Interviewer: The target is an MmyB-like transcription regulator ligand binding domain-containing protein from Microlunatus: MADHRDALRPTVRAVLTRLEPTPALVINQIGDVIAWNNGGRLLFGPSGLLDGSPPNTNRYIFADPRARETFPDWELAAEIALRQLRRSTCPHTEEFVASLSAEAPEFGERFAAFTADGQPFGEIPFQHPAAGTLRLAYELLDLSIVEQQFLVVCLPADDHTRRAFDRLSAGTGC

The starting design is a 69-residue minibinder: MSERELFLRVLVRLVERLIRLGLIEIPRDRGQIPKFLEALERFRRDYGLTDEELEEVFEAAEINRRRRR

Predicted starting complex, target first:
């Protein structure tokens, strides 16, 4: 039985549904992906970012060999993930950091040295296996201090990406 | 917080982002109004908003955008 990782409030689940077709995920403070909508599946599923039990954004970026193709600006992806993790107050954070550091020493080195802060939004290039090179405008929204979860919403940052999102929604069949 | 309140708060943040990205342009003169109305209608349709909800979201987003200047 999964405990805190599966604790998704019904209101948040409903919001994920209402955001369709806009890609959206819910993540916890250590980067576990605990829920996503169909737009999120279509955008992130083919890259393997949603693989795993649970999927985890930090583990994908630092330990999955596909990450550097998926994120052509891998340094920016790593910075976004490290920034979020550095701010974690989750009691499992130290254990997660130790475990991922053993698996991926580069993560351990970068996390230990990481001091930068930044905005909970930005733009990042993204390589989609079917749609090619996209530019995502991501927004990270804090859902609640108590739940320690964030909604990640991805908007197209340009018209090329908007048209690609439209094609993914209309033509992929799932 | 209710589902509706949470959803509209999310949409306010998305509209703020779209305006800052230049993907929704607030009209500065009459010539820009038709394009803005098209963007409003697309947004309303995409998220299934009532006219009242659309107004609420865009008003709040513009207020927030001006305060964060």
């Amino acid at each position: 039985m999964a405990d805190h990782r599966d604790a998704l409030r019904p209101t948040v689940r409903a919001v994920l549904t209402r955001l369709e077709p806009t890609p959206a995920l819910v993540i916890n403070q250590i980067g576990d992906v605990i829920a996503w909508n169909n737009g999120g599946r279509l955008l992130f599923g083919p890259s393997g970012l949603l693989d795993g039990s649970p999927p985890n954004t930090n583990r994908y970026i630092f330990a999955d060999p596909r990450a550097r193709e998926t994120f052509p600006d891998w340094e920016l992806a790593a910075e976004i993930a490290l920034r979020q993790l550095r701010r974690s107050t989750c009691p499992h954070t130290e254990e997660f950091v130790a475990s991922l550091s053993a698996e991926a020493p580069e993560f351990g080195e970068r996390f230990a040295a990481f001091t930068a802060d930044g905005q909970p939004f930005g733009e990042i290039p993204f390589q989609h296996p079917a749609a090619g090179t996209l530019r995502l405008a991501y927004e990270l929204l804090d859902l609640s201090i108590v739940e320690q979860q964030f909604l990640v919403v991805c908007l197209p940052a340009d018209d090329h990406t908007r048209r690609a999102f439209d094609r993914l929604s209309a033509g992929t069949g799932c | 917080m209710s589902e509706r309140e949470l959803f509209l708060r999310v949409l306010v943040r998305l509209v703020e982002r779209l305006i800052r990205l230049g993907l929704i342009e607030i009209p500065r003169d009459r010539g820009q109004i038709p394009k803005f109305l098209e963007a409003l209608e697309r947004f309303r349709r995409d998220y299934g908003l009532t006219d009242e909800e659309l107004e609420e979201v865009f008003e709040a987003a513009e207020i927030n955008r001006r305060r964060r200047r």

Where do they meet?

Designer: The binder's first helix lies across the target's helical Val15, Arg18 and Leu19 and strands bearing Glu139, Leu151, Val153 and Leu155. All structures and binding effects here are computed and await experimental testing.

Interviewer: The first mutant is E3V/V10A/L21F. These binder residues touch the target's Ala14, Leu19 and Leu151, and Glu123, respectively.

Designer: The modelled interaction gets much weaker, with no reliable pose. Alanine may leave a hydrophobic gap, though any of the edits could be responsible.

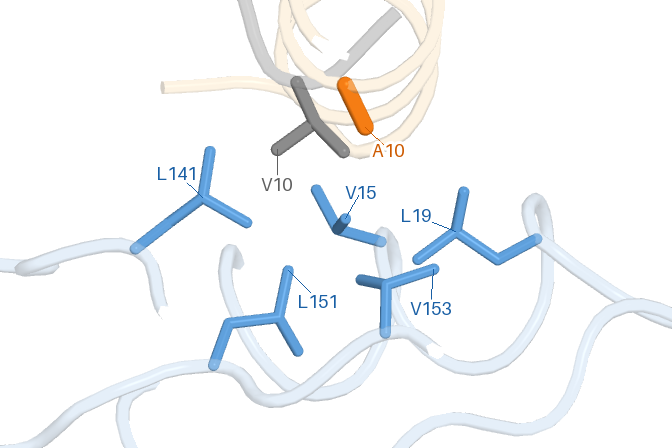
V10A overlaid on the earlier pose near target Leu19 and Leu151, with the old side chain gray, the new orange and target residues blue. In every panel, a dashed line is a polar contact in that particular model; only those that persist from model to model count as bonds in the text.

Interviewer: And F7N/L21K? Binder Phe7 rests on the target's Val15, Arg18 and Leu19, and Leu21 on its Glu123.

Designer: A much weaker modelled interaction, and no dependable placement. Asparagine probably cannot replace the ring's nonpolar surface, but the lysine may contribute too.

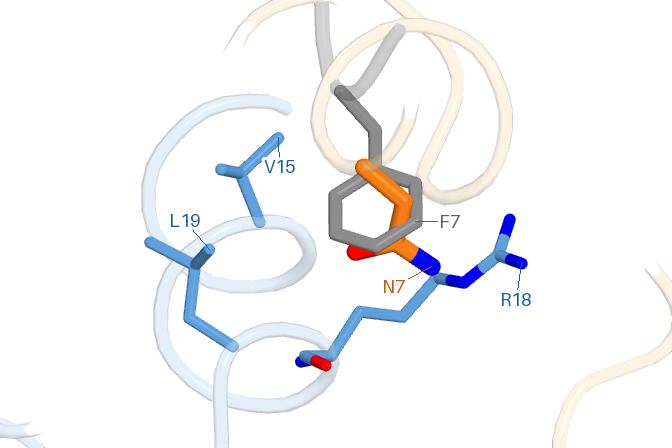
F7N overlaid on the earlier pose near target Val15, Arg18 and Leu19.

Interviewer: F7Y/L23M changes that same ring, plus a loop leucine touching the target's Ala157.

Designer: The modelled interaction gets stronger, making this the best design so far. Tyr7 keeps the ring's contacts and hydrogen-bonds to the backbone of target Arg18, while Met23 grazes target Pro156 and Asp159. The added bond plausibly helps, although neither edit appears alone.

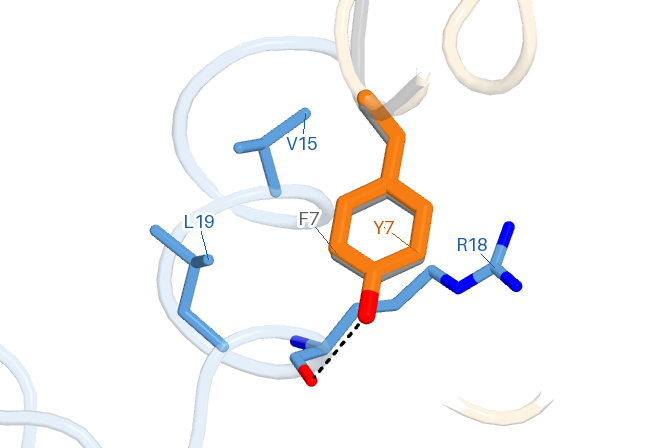
F7Y beside target Val15, Arg18 and Leu19.

Interviewer: What about S2N/L14K? Binder Ser2 brushes the target's Thr11, and Leu14 sits against its Val153 and Leu155.

Designer: The modelled interaction weakens sharply and the pose becomes uncertain. Burying lysine's charge against those hydrophobic residues is the likelier cause.

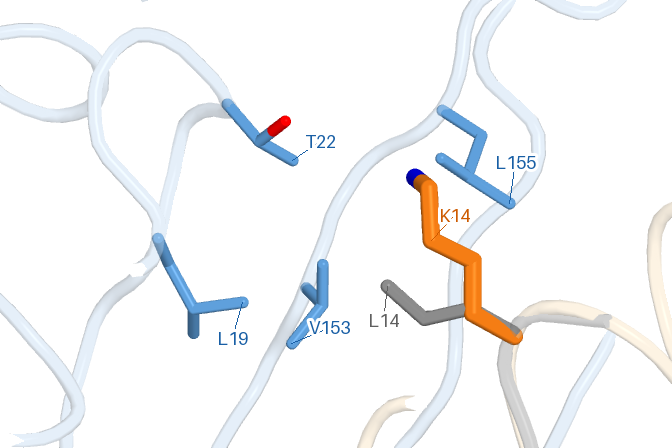
L14K overlaid on the earlier pose near target Val153 and Leu155.

Interviewer: L21V shortens a leucine now touching the target's Glu123 and Ala137.

Designer: That strengthens the modelled interaction, so it is carried forward. Val21 keeps target Glu123 and trades Ala137 for Ala157. Elsewhere, binder Glu3 gains a salt bridge to target Arg18, while binder Arg17 loses backbone hydrogen bonds to the target. The compact side chain may let the helix settle differently.

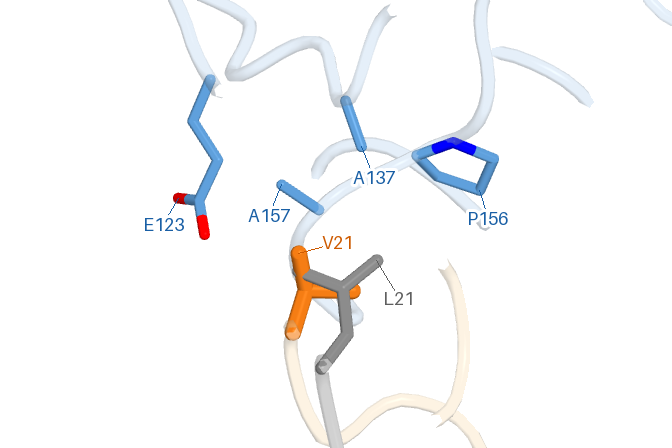
L21V among target Glu123, Ala137 and Ala157.

Interviewer: Y7D/V10Y/R13Q? Binder Tyr7 covers the target's Val15, Arg18 and Leu19, Val10 meets Leu19 and Leu151, and Arg13 touches Leu141 and pairs with Glu139.

Designer: The modelled interaction is far weaker, without a credible pose. Losing the ring, crowding position 10 and removing a salt bridge could each hurt.

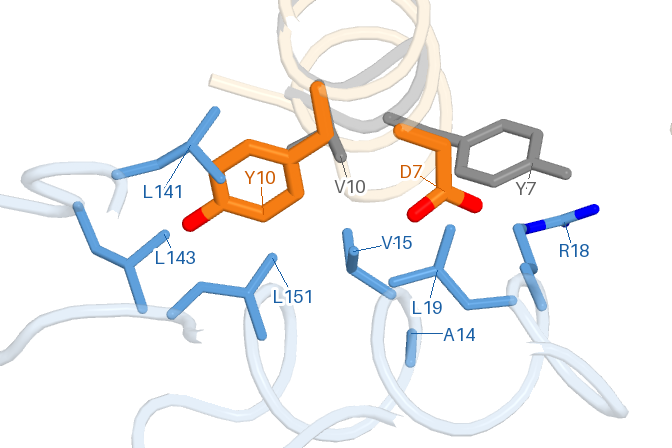
V10Y and Y7D overlaid on the earlier pose near target Val15, Leu19 and Leu151.

Interviewer: R4T replaces an arginine near the target's similarly charged Arg18.

Designer: The modelled interaction stays about the same, and Arg4 remains. Thr4 only skims that target arginine, and the repulsion it removes was apparently minor.

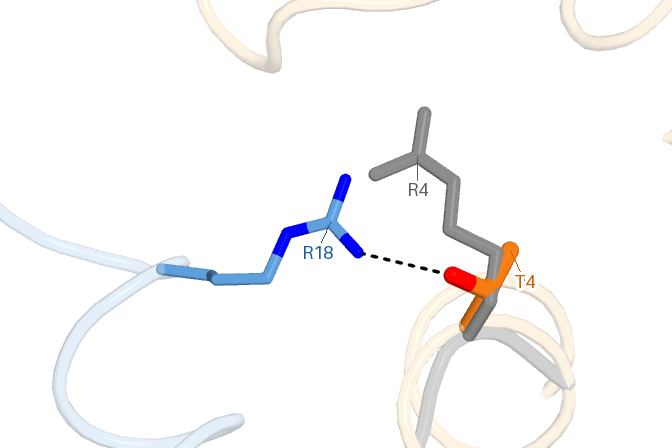
R4T beside target Arg18.

Interviewer: Next is E3Y/L6K/V21F. Binder Glu3 touches the target's Thr11 and Ala14 and pairs with Arg18. Leu6 meets target Thr11, Val12 and Val15, and Val21 meets Glu123 and Ala157.

Designer: The modelled interaction drops steeply, leaving no trustworthy pose. A lost salt bridge, a charge against valines and extra bulk at position 21 are all suspects.

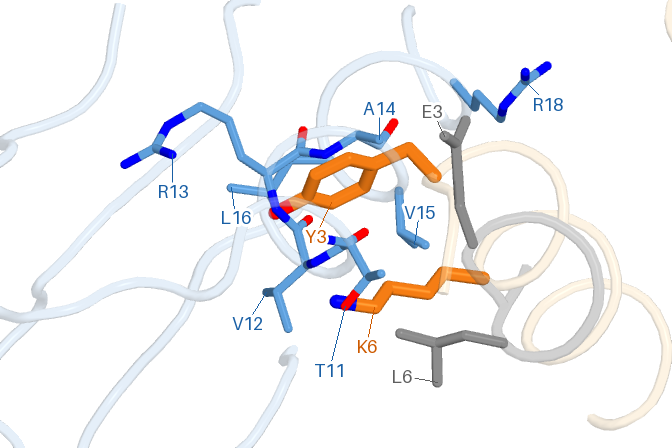
E3Y and L6K overlaid on the earlier pose near target Val12, Val15 and Arg18.

Interviewer: Y47Q is in the second helix, where tyrosine touches the target's Leu19 and hydrogen-bonds to its Thr22.

Designer: The modelled interaction gets weaker, so tyrosine stays. Gln47 keeps the hydrogen bond but loses the leucine contact, suggesting that the ring itself contributes.

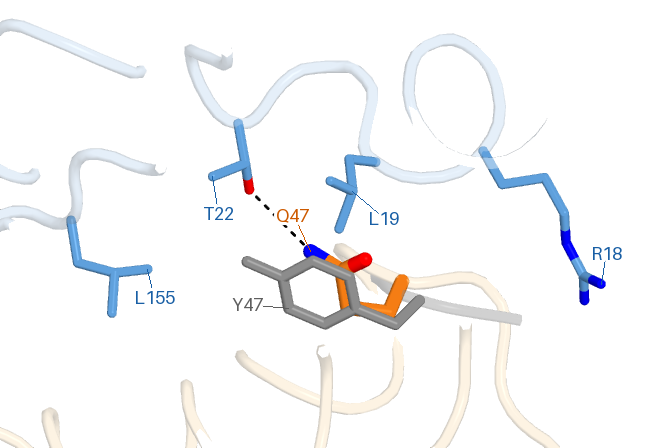
Y47Q near target Leu19 and Thr22.

Interviewer: And L14V/R20S/N64L? Binder Leu14 touches the target's Val153 and Leu155, while Arg20 and Asn64 make no lasting contact.

Designer: The modelled interaction strengthens, and all three edits enter the best design so far. Val14 keeps only target Leu155, and Ser20 and Leu64 still make no lasting contact. Binder Arg68 now meets target Phe121 and forms a salt bridge with Glu139, as binder Arg13 loses its own. That rearrangement may help, but no single edit can be credited.

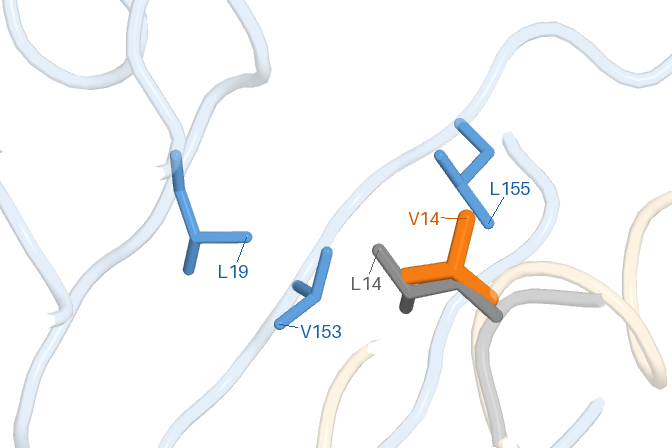
L14V near target Val153 and Leu155.

Interviewer: R13D/R68M replaces both of those arginines. Arg13 still touches the target's Glu139 and Leu141.

Designer: A far weaker modelled interaction results, with the placement unresolved. Target Glu139 would lose its salt bridge and gain an acidic neighbour, which probably repels it.

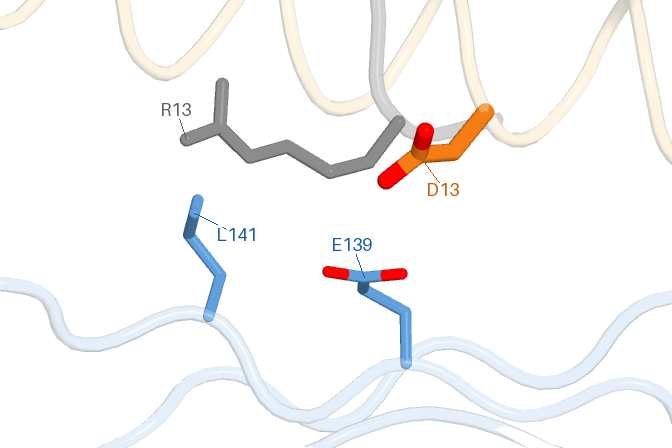
R13D overlaid on the earlier pose near target Glu139 and Leu141.

Interviewer: E3D/V21A/M23F? Binder Glu3 pairs with the target's Arg18, Val21 touches Glu123 and Ala157, and Met23 lies along Ala157, Asp158, Asp159 and Arg162.

Designer: The modelled interaction gets much weaker. Asp3 loses the salt bridge, and Ala21 only grazes target Pro156 and Ala157. Phe23 keeps methionine's contacts and adds Pro156, but binder Leu18 leaves target Leu155. The shorter side chains may simply lack reach.

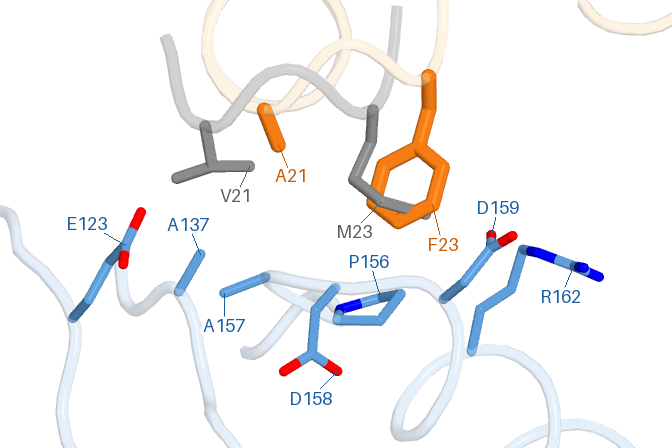
M23F and V21A near target Glu123, Pro156, Ala157 and Arg162.

Interviewer: Consider E3M/L6Q/R17Y. Besides Glu3's salt bridge, it involves Leu6 on the target's Val12 and Val15, and Arg17 on its Phe121, Glu139 and Leu155.

Designer: Here the modelled interaction is greatly weakened and no convincing pose emerges. Removing two charges near opposite ones and making position 6 polar could all matter.

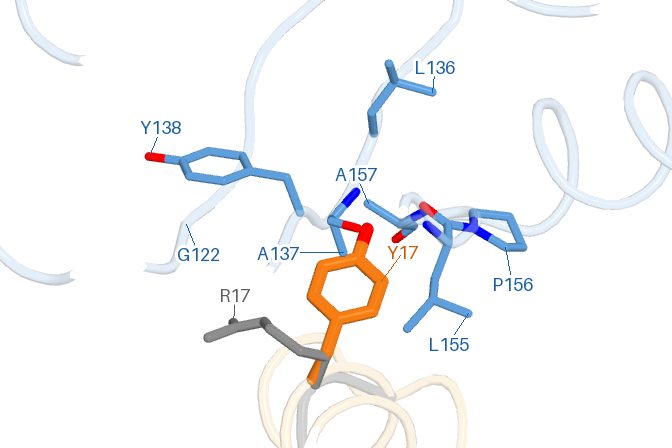
R17Y overlaid on the earlier pose near target Ala137, Tyr138 and Leu155.

Interviewer: Q32G changes a second-helix glutamine with no persistent target contact.

Designer: The modelled interaction is essentially unchanged, and Gln32 stays. Glycine makes no persistent contact either, consistent with a position outside the interface.

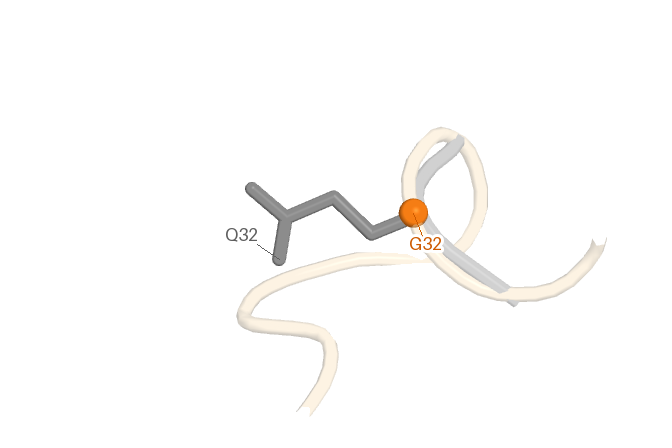
Q32G, with no target residue close enough to draw.

Interviewer: What of V12E/V14L/V21L? Binder Val12 has no regular target contact, Val14 touches the target's Leu155, and Val21 its Glu123 and Ala157.

Designer: The modelled interaction becomes much weaker. The leucines regain target Val153 and Ala137, and Glu12 stays clear of the target, but binder Met23 loses target Ala157 and Asp159. Both leucines were present in earlier designs, so the contacts don't readily explain so large a drop.

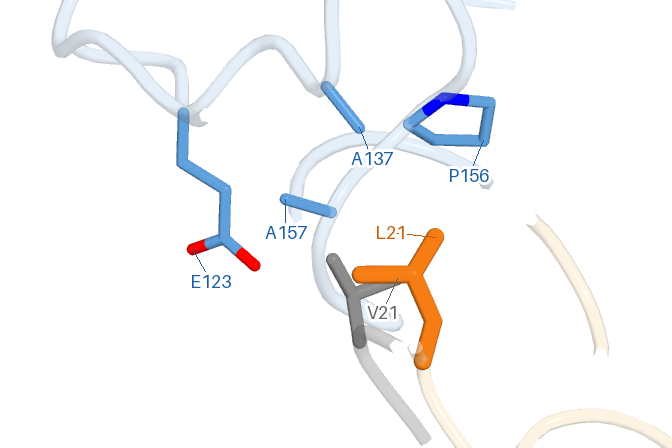
V21L among target Glu123, Ala137 and Ala157.

Interviewer: And E3D/L6Y? Binder Glu3 pairs with the target's Arg18, and Leu6 rests on its Val12 and Val15.

Designer: The modelled interaction weakens greatly, with no settled pose. Aspartate may be too short for the salt bridge, and tyrosine too bulky for the valine patch.

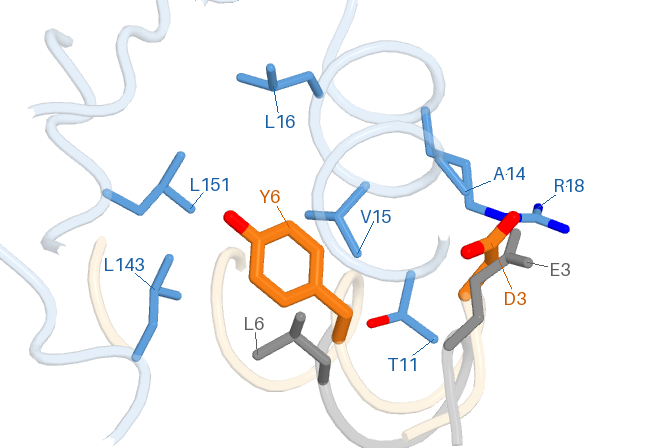
L6Y and E3D overlaid on the earlier pose near target Val15 and Arg18.

Interviewer: Which design is best overall?

Designer: The one carrying F7Y/L14V/R20S/L21V/L23M/N64L, with a confidently predicted pose and a modelled interaction far stronger than at the start: MSERELYLRVLVRVVERLISVGMIEIPRDRGQIPKFLEALERFRRDYGLTDEELEEVFEAAEILRRRRR

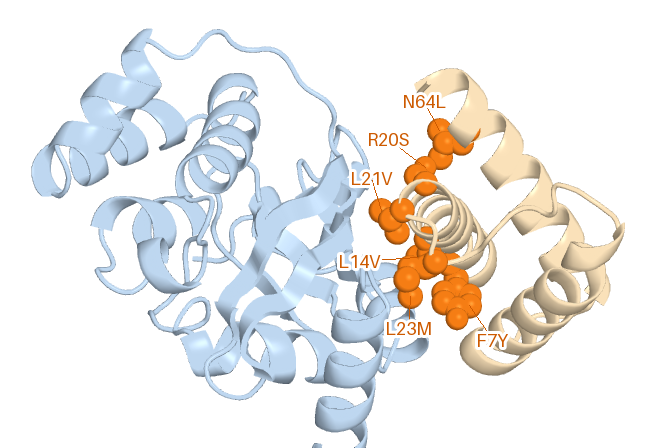
The final complex, with the target pale blue, the binder pale orange and changed side chains as orange spheres.

Interviewer: What does this target want from a binder?

Designer: The predictions favor a hydrophobic helix face, with binder Leu6, Val10, Val14 and Leu18 covering the target's Val15, Leu19, Leu151 and Leu155. Binder position 7 suits tyrosine, which both packs and hydrogen-bonds, position 21 suits compact valine, and position 47 prefers tyrosine to glutamine. Around that face, they favor binder Glu3 opposite target Arg18, arginines at 13, 17 and 68 near target Glu139, and Met23 along the target's Ala157 loop.

They disfavor charged or polar replacements on the hydrophobic face, bulky rings at 6, 10 or 21, a shortened acid at 3, and an acid facing target Glu139. Those warnings come from combined edits, so each is tentative.